Engineer: The target is a single-stranded DNA-binding protein from Enterococcus: LWFNQYCNLRETTYMRRADLFYQLINELDNLLVNDEFMISDMFKGFVWKKVSKADRLWLGREFLNKVKNNEVKNIKIMEKTSSNKQMYKKI

The starting nanobody, numbered sequentially along its chain, is: QVQLQESGGGLVQAGGSLRLSCAASGRSISTYWMGWFRQAPGKEREFVATIHRGGLYTYYTDSVKGRFTISRDNAKNTVYLQMNSLKPDDTAVYYCAAIKDYTASSHGPEGVDYWGQGTQVTVSS

Structure prediction before any mutation:
Amino acid sequence: LWFNQYCNLRETTYMRRADLFYQLINELDNLLVNDEFMISDMFKGFVWKKVSKADRLWLGREFLNKVKNNEVKNIKIMEKTSSNKQMYKKI
Amino acid sequence: QVQLQESGGGLVQAGGSLRLSCAASGRSISTYWMGWFRQAPGKEREFVATIHRGGLYTYYTDSVKGRFTISRDNAKNTVYLQMNSLKPDDTAVYYCAAIKDYTASSHGPEGVDYWGQGTQVTVSS
Repeated sequence: LWFNQYCNLRETTYMRRADLFYQLINELDNLLVNDEFMISDMFKGFVWKKVSKADRLWLGREFLNKVKNNEVKNIKIMEKTSSNKQMYKKI
Repeated sequence: QVQLQESGGGLVQAGGSLRLSCAASGRSISTYWMGWFRQAPGKEREFVATIHRGGLYTYYTDSVKGRFTISRDNAKNTVYLQMNSLKPDDTAVYYCAAIKDYTASSHGPEGVDYWGQGTQVTVSS
């Protein structure tokens, strides 16, 4: 319990990686059908700059896996950009 | 403010199926994530399943994956839980839940904004 309280206090000072996923899912509501995006588009720039590289990689893998597994619906996987960024399309 | 009323609970033999419904009133559920929790006697209320406000995403606790399916019909202001291959361990009161701003803490009961009254599901061996 003490450990859990300590972890909770520290989590109030930064966004938990699971909350990044839910923020991404919630932001999909703002897309129109046929809008194309990459994950970084779904966050304000100043927020995205503060997301660690490890959390960005985790979020990328998590979202891609969930789309592939039909756990996130109405999203089409597109070709990667020339800079190797995964692209998606709202359908 | 949203009022939620569950129905469809009852007694069923192991291996059987039940379909729970959650009728909402007072406000449209189209802007809420909806979910199901359950509480067995002597245990804490636990997360079962959730569905995104537009139906784009569903998530299930491990013990029900592949057996339970959450769905919603925003036009009827109703959420469903199809429960197949029921086990005695599924015996609980099932609660419908509505969540305005879904986060990781919404898997706990403290993250839920509105609760239903509950419906009893009893699975006999």

Analyst: All structures and changes in binding here are predictions, not measurements.

Engineer: The first trial is Y102R, in the binder's CDR3. Tyr102 rests against the target's Tyr22, and its backbone hydrogen-bonds to Asn26. What happens?

Analyst: The modelled interface is essentially unchanged, so the starting design remains the reference. Arginine keeps both contacts, its long stem probably substituting for the ring. The binder's Tyr57 and Ala104 gain contact with the target's Tyr22 and Ala18, respectively, without net benefit.

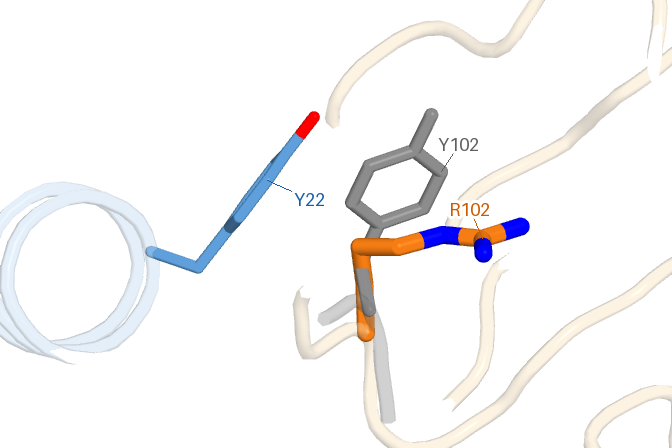
Y102R beside the target's Tyr22, with the old side chain gray, the new one orange and target residues blue. Throughout, dashed lines are the polar contacts of just the one model drawn; some don't hold up in repeat predictions, and the text doesn't count them.

Engineer: What about Y102W, putting a larger ring against the same Tyr22?

Analyst: Again the modelled interface holds level, and the reference stays. Tryptophan preserves the contacts and adds a hydrogen bond to Tyr22, which may merely replace one with water.

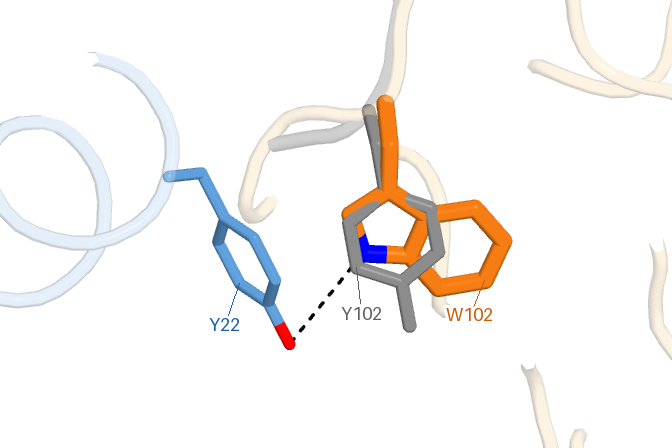
Y102W beside the target's Tyr22.

Engineer: In CDR2, Thr58 only grazes the target's Glu71. How does T58H fare?

Analyst: The modelled interface deteriorates sharply, and the binder has no reliable placement. So faint a contact doesn't explain that; threonine may support the strand carrying its neighbor Tyr57.

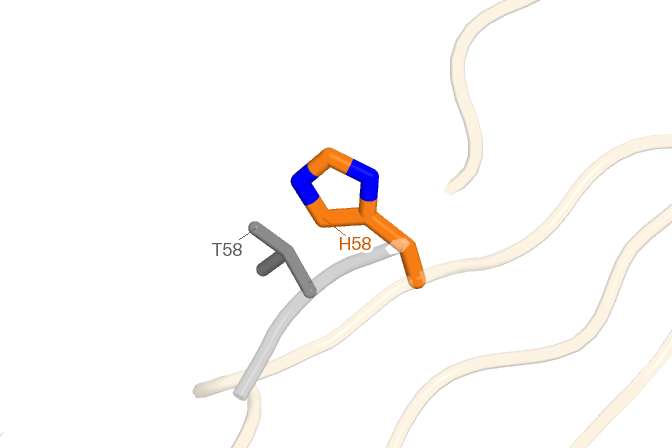
T58H, with no target residue near enough to draw.

Engineer: His107, in CDR3, hydrogen-bonds to the target's Tyr22. What does H107P do?

Analyst: It makes the modelled interface deteriorate. Proline has no lasting contact with the target. It lacks a polar group to reach Tyr22 and may also constrain the loop.

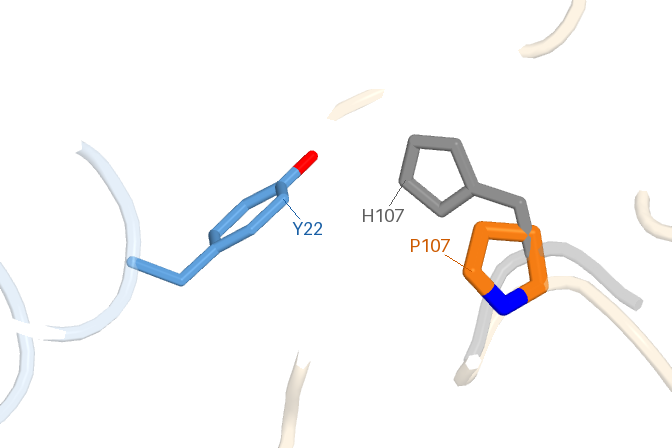
H107P near the target's Tyr22.

Engineer: Next is L56Y in CDR2. Leu56 touches the target's Asn74 and makes a backbone-to-backbone hydrogen bond with Lys73.

Analyst: The modelled interface deteriorates, leaving the binding position uncertain. Tyrosine could in principle make the same backbone bond, but its longer, rigid side chain may prevent the close approach needed.

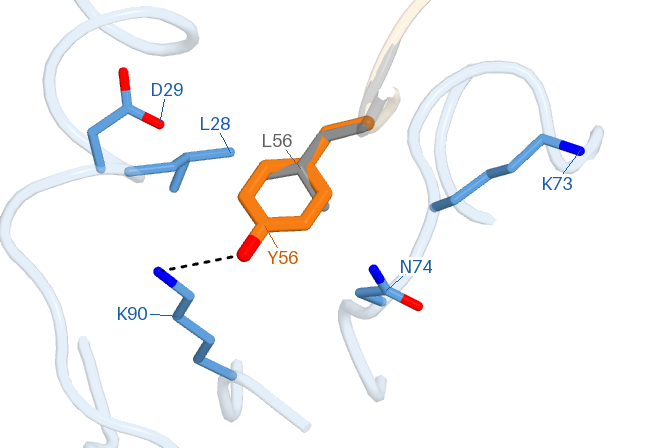
L56Y among the target's Leu28, Asp29, Lys73, Asn74 and Lys90.

Engineer: And T103R? This CDR3 threonine brushes the target's Asp19 and Tyr22.

Analyst: The modelled interface improves, and this becomes the reference. Arginine still touches those residues only lightly, while the binder's Ala104 now packs against the target's Met15. A positive charge near Asp19 is a plausible advantage.

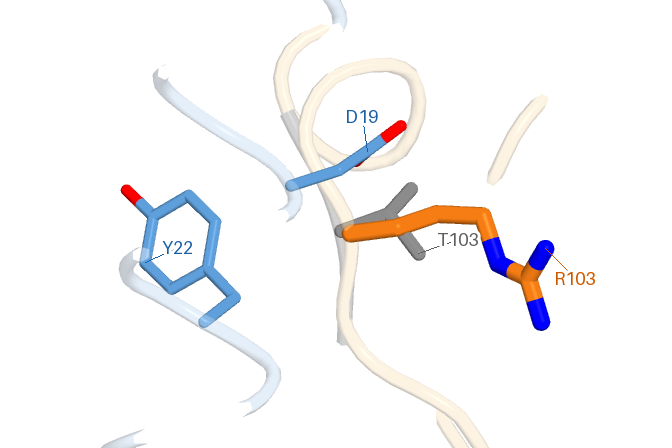
T103R near the target's Asp19 and Tyr22.

Engineer: His52, in CDR2, sits against the target's Ile25 and hydrogen-bonds to Asp29. What comes of H52Y?

Analyst: A large deterioration of the modelled interface, with no dependable pose. Tyrosine is probably too long to place its hydrogen-bonding group where histidine does.

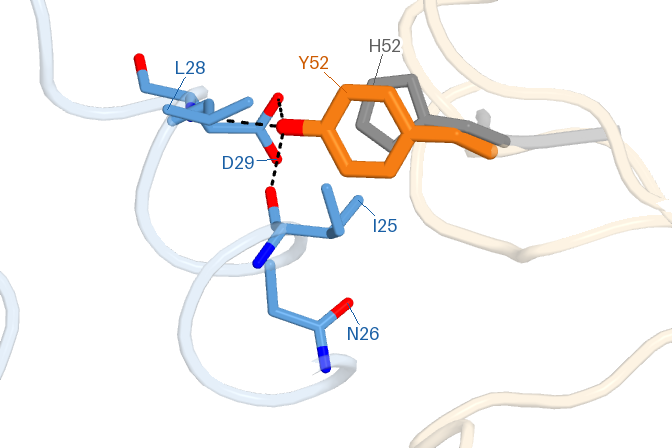
H52Y beside the target's Ile25, Asn26, Leu28 and Asp29.

Engineer: Y102F removes the hydroxyl from the binder residue that contacts the target's Tyr22 and Asn26. Does that matter?

Analyst: The modelled interface improves, so the reference now carries Y102F+T103R. Phenylalanine keeps the packing and backbone bond, and the binder's Ala104 reaches the target's Ala18. That contact also appeared with Y102R, without benefit, so it isn't a sufficient explanation. Perhaps a wholly nonpolar ring suits this spot best, although the earlier replacements were tested without Arg103.

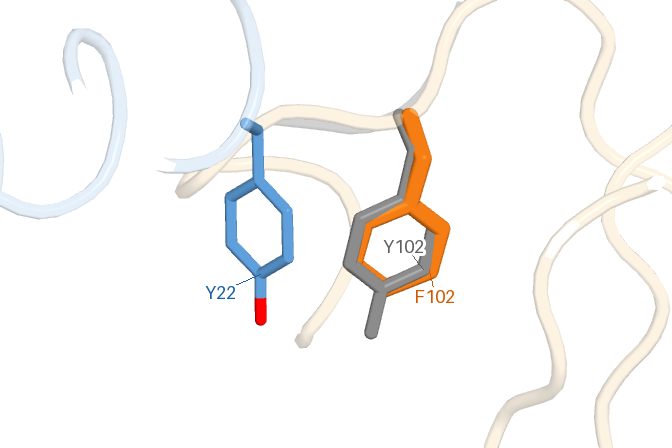
Y102F beside the target's Tyr22.

Engineer: Now R53Y, in CDR2. Arg53 hydrogen-bonds to the target's Asn26 and lies against Asp29, forming a salt bridge.

Analyst: Here the modelled interface deteriorates severely, and no convincing pose emerges. Neutral tyrosine cannot form the salt bridge, which suggests that pairing with Asp29 anchors this loop.

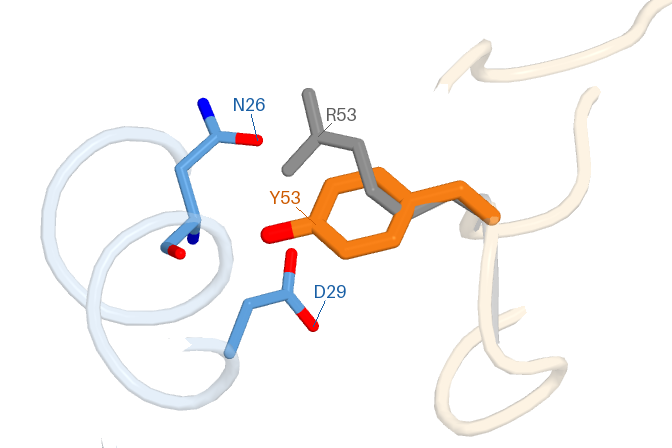
R53Y laid onto the earlier design's pose, beside the target's Asn26 and Asp29.

Engineer: Ser105, in CDR3, has only a glancing contact with the target's Met15. What about S105A?

Analyst: The modelled interface deteriorates greatly. Alanine has no consistent target contact, but there was too little before to account for the drop. The serine hydroxyl might help hold CDR3 in shape.

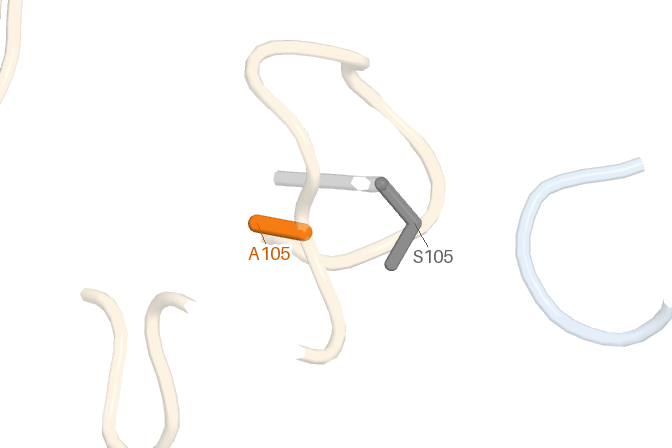
S105A, with the old binder laid onto the new pose and no target residue near enough to draw.

Engineer: Tyr57, in CDR2, packs against the target's Phe21, Lys66 and Val72. How does Y57D turn out?

Analyst: The modelled interface deteriorates badly, and the binder's position becomes uncertain. Despite the nearby lysine, this patch is largely hydrophobic. Aspartate probably leaves it poorly covered and brings a charge that is costly to bury.

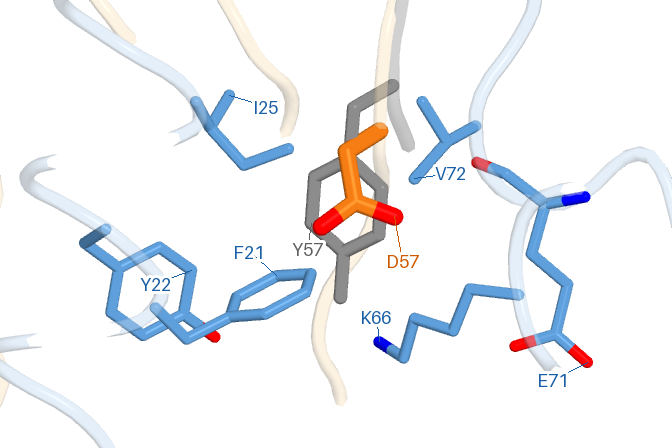
Y57D among the target's Phe21, Tyr22, Ile25, Lys66, Glu71 and Val72.

Engineer: What if R103G removes the binder side chain that skims the target's Asp19 and Tyr22?

Analyst: The modelled interface deteriorates steeply. Glycine still grazes both, but the binder's Ala104 loses contact with the target's Ala18. The likely costs are the missing charge near Asp19 and a more flexible loop.

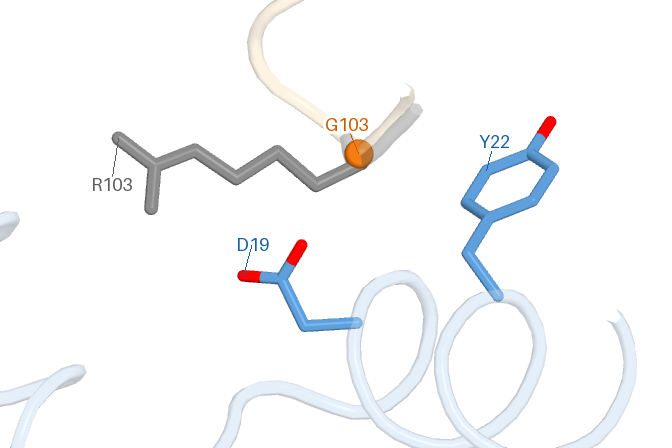
R103G near the target's Asp19 and Tyr22.

Engineer: H52W returns to the binder histidine that meets the target's Ile25 and Asp29. What does tryptophan do there?

Analyst: It causes a major deterioration of the modelled interface, with no trustworthy placement. Both larger rings fare poorly, suggesting a tight site where histidine reaches Asp29 without crowding the helix.

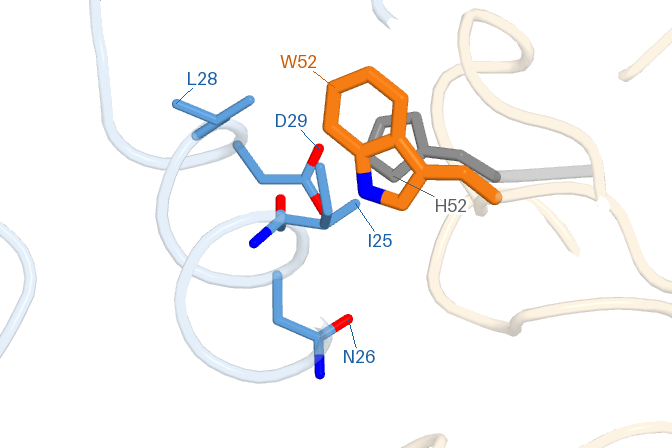
H52W beside the target's Ile25, Asn26, Leu28 and Asp29.

Engineer: In CDR1, Trp33 covers the target's Tyr22, Ile25 and Asn26, and hydrogen-bonds to Asn26. And W33F?

Analyst: The modelled interface deteriorates. Phenylalanine only brushes Ile25 and Asn26, and new packing of the binder's Tyr57 on Ile25 doesn't compensate. Tryptophan's breadth and its ring NH probably both count.

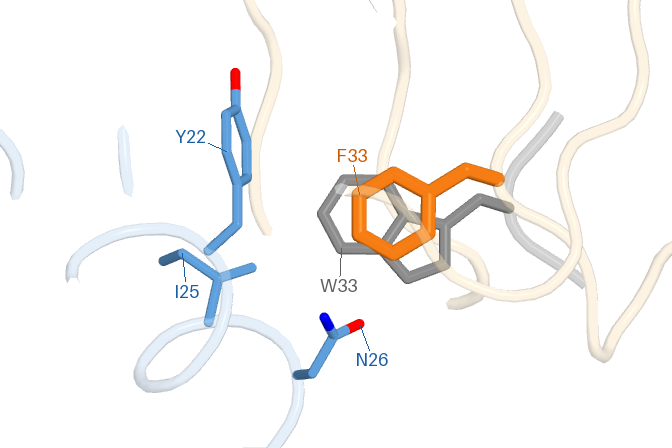
W33F facing the target's Tyr22, Ile25 and Asn26.

Engineer: The binder's His107 now both packs against and hydrogen-bonds to the target's Tyr22. What does H107Y give?

Analyst: An improvement in the modelled interface, and Tyr107 joins the reference. It keeps both interactions. The binder's Asp101 gains contact with the target's Asn26, while Arg53 loses its hydrogen bond to Asn26 and Ala104 leaves Ala18. Those exchanges don't clearly explain the gain. The larger ring may cover Tyr22 better while keeping the hydrogen bonding that proline lacked.

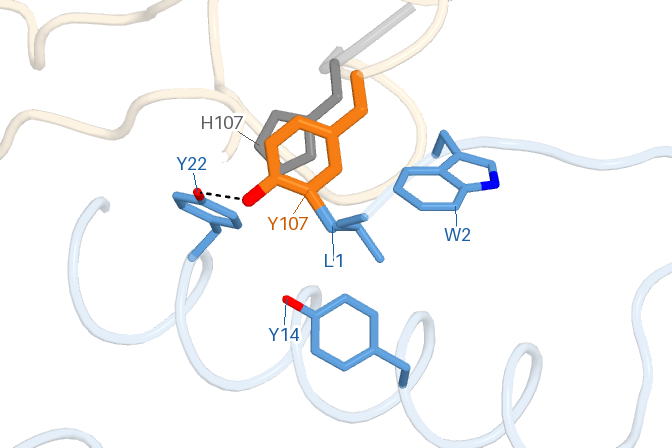
H107Y with the target's Leu1, Trp2, Tyr14 and Tyr22.

Engineer: Next door in CDR3, Gly108 makes no persistent target contact. What about G108I?

Analyst: The modelled interface stays about the same, and the reference stands. Isoleucine finds no stable contact either, so its bulk seems tolerated but unused.

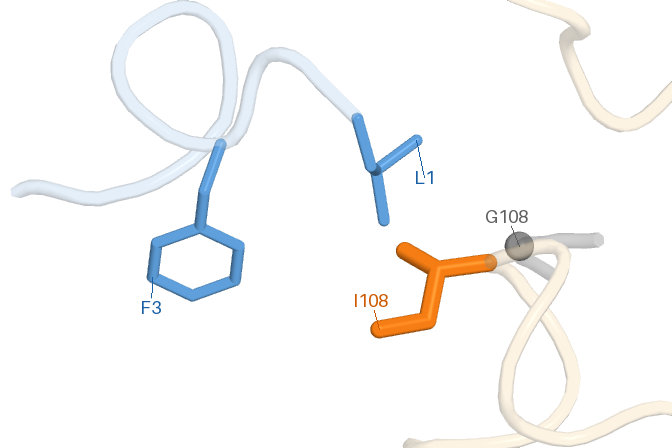
G108I near the target's Leu1 and Phe3.

Engineer: Ala104, in CDR3, packs against the target's Met15, and its backbone hydrogen-bonds to Asp19. How does A104L do?

Analyst: The modelled interface deteriorates heavily. Leucine lies against the target's Ala18 and Tyr22 instead. The binder's Phe102 loses its backbone bond to Asn26, and Tyr107 loses its hold on Tyr22. Gains from the binder's His52 to Ile25, Arg53 to Asn26 and Ser105 to Asp19 don't offset this. The bigger side chain appears to shift CDR3 along the helix.

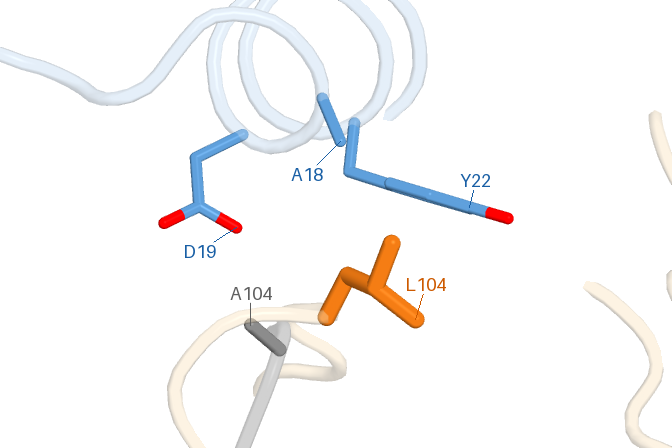
A104L, with the old binder laid onto the new pose, beside the target's Ala18, Asp19 and Tyr22.

Engineer: Which design is best overall?

Analyst: The one carrying Y102F+T103R+H107Y. Its modelled interface is greatly improved over the start and is predicted with confidence, with its Arg103 now forming a salt bridge to the target's Asp19. The sequence is: QVQLQESGGGLVQAGGSLRLSCAASGRSISTYWMGWFRQAPGKEREFVATIHRGGLYTYYTDSVKGRFTISRDNAKNTVYLQMNSLKPDDTAVYYCAAIKDFRASSYGPEGVDYWGQGTQVTVSS

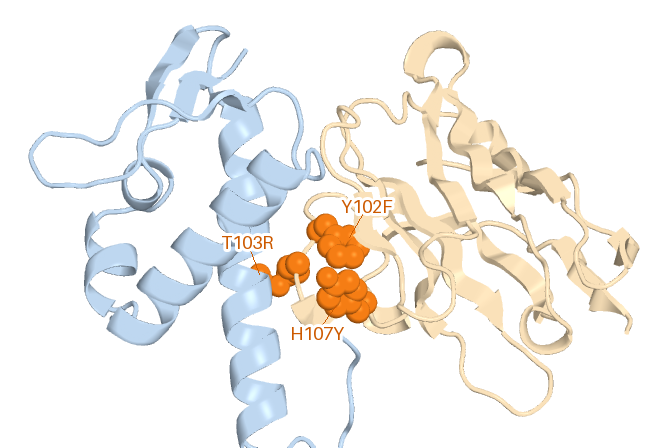
The final complex, with the target pale blue, the binder pale orange and side chains that differ from the start as orange spheres.

Engineer: So what does this target want from a binder?

Analyst: The predictions favor aromatic cover for the target's helical face around Tyr22, with positive charges on either side. On the binder, Trp33 spans Tyr22, Ile25 and Asn26, while Phe102 and Tyr107 gather around Tyr22. Tyr57 extends that cover to Phe21, Lys66 and Val72. Arg103 pairs with the target's Asp19, and Arg53 with Asp29, which also takes a hydrogen bond from the compact His52. Backbone bonds from the binder's Leu56, Phe102 and Ala104 to the target's Lys73, Asn26 and Asp19, respectively, complete the fit.

They disfavor extra bulk at binder positions 52, 56 and 104, a smaller ring at 33, an acid at 57, proline at 107 and the loss of either arginine. They also favor keeping Thr58 and Ser105, which hardly touch the target yet were very costly to replace.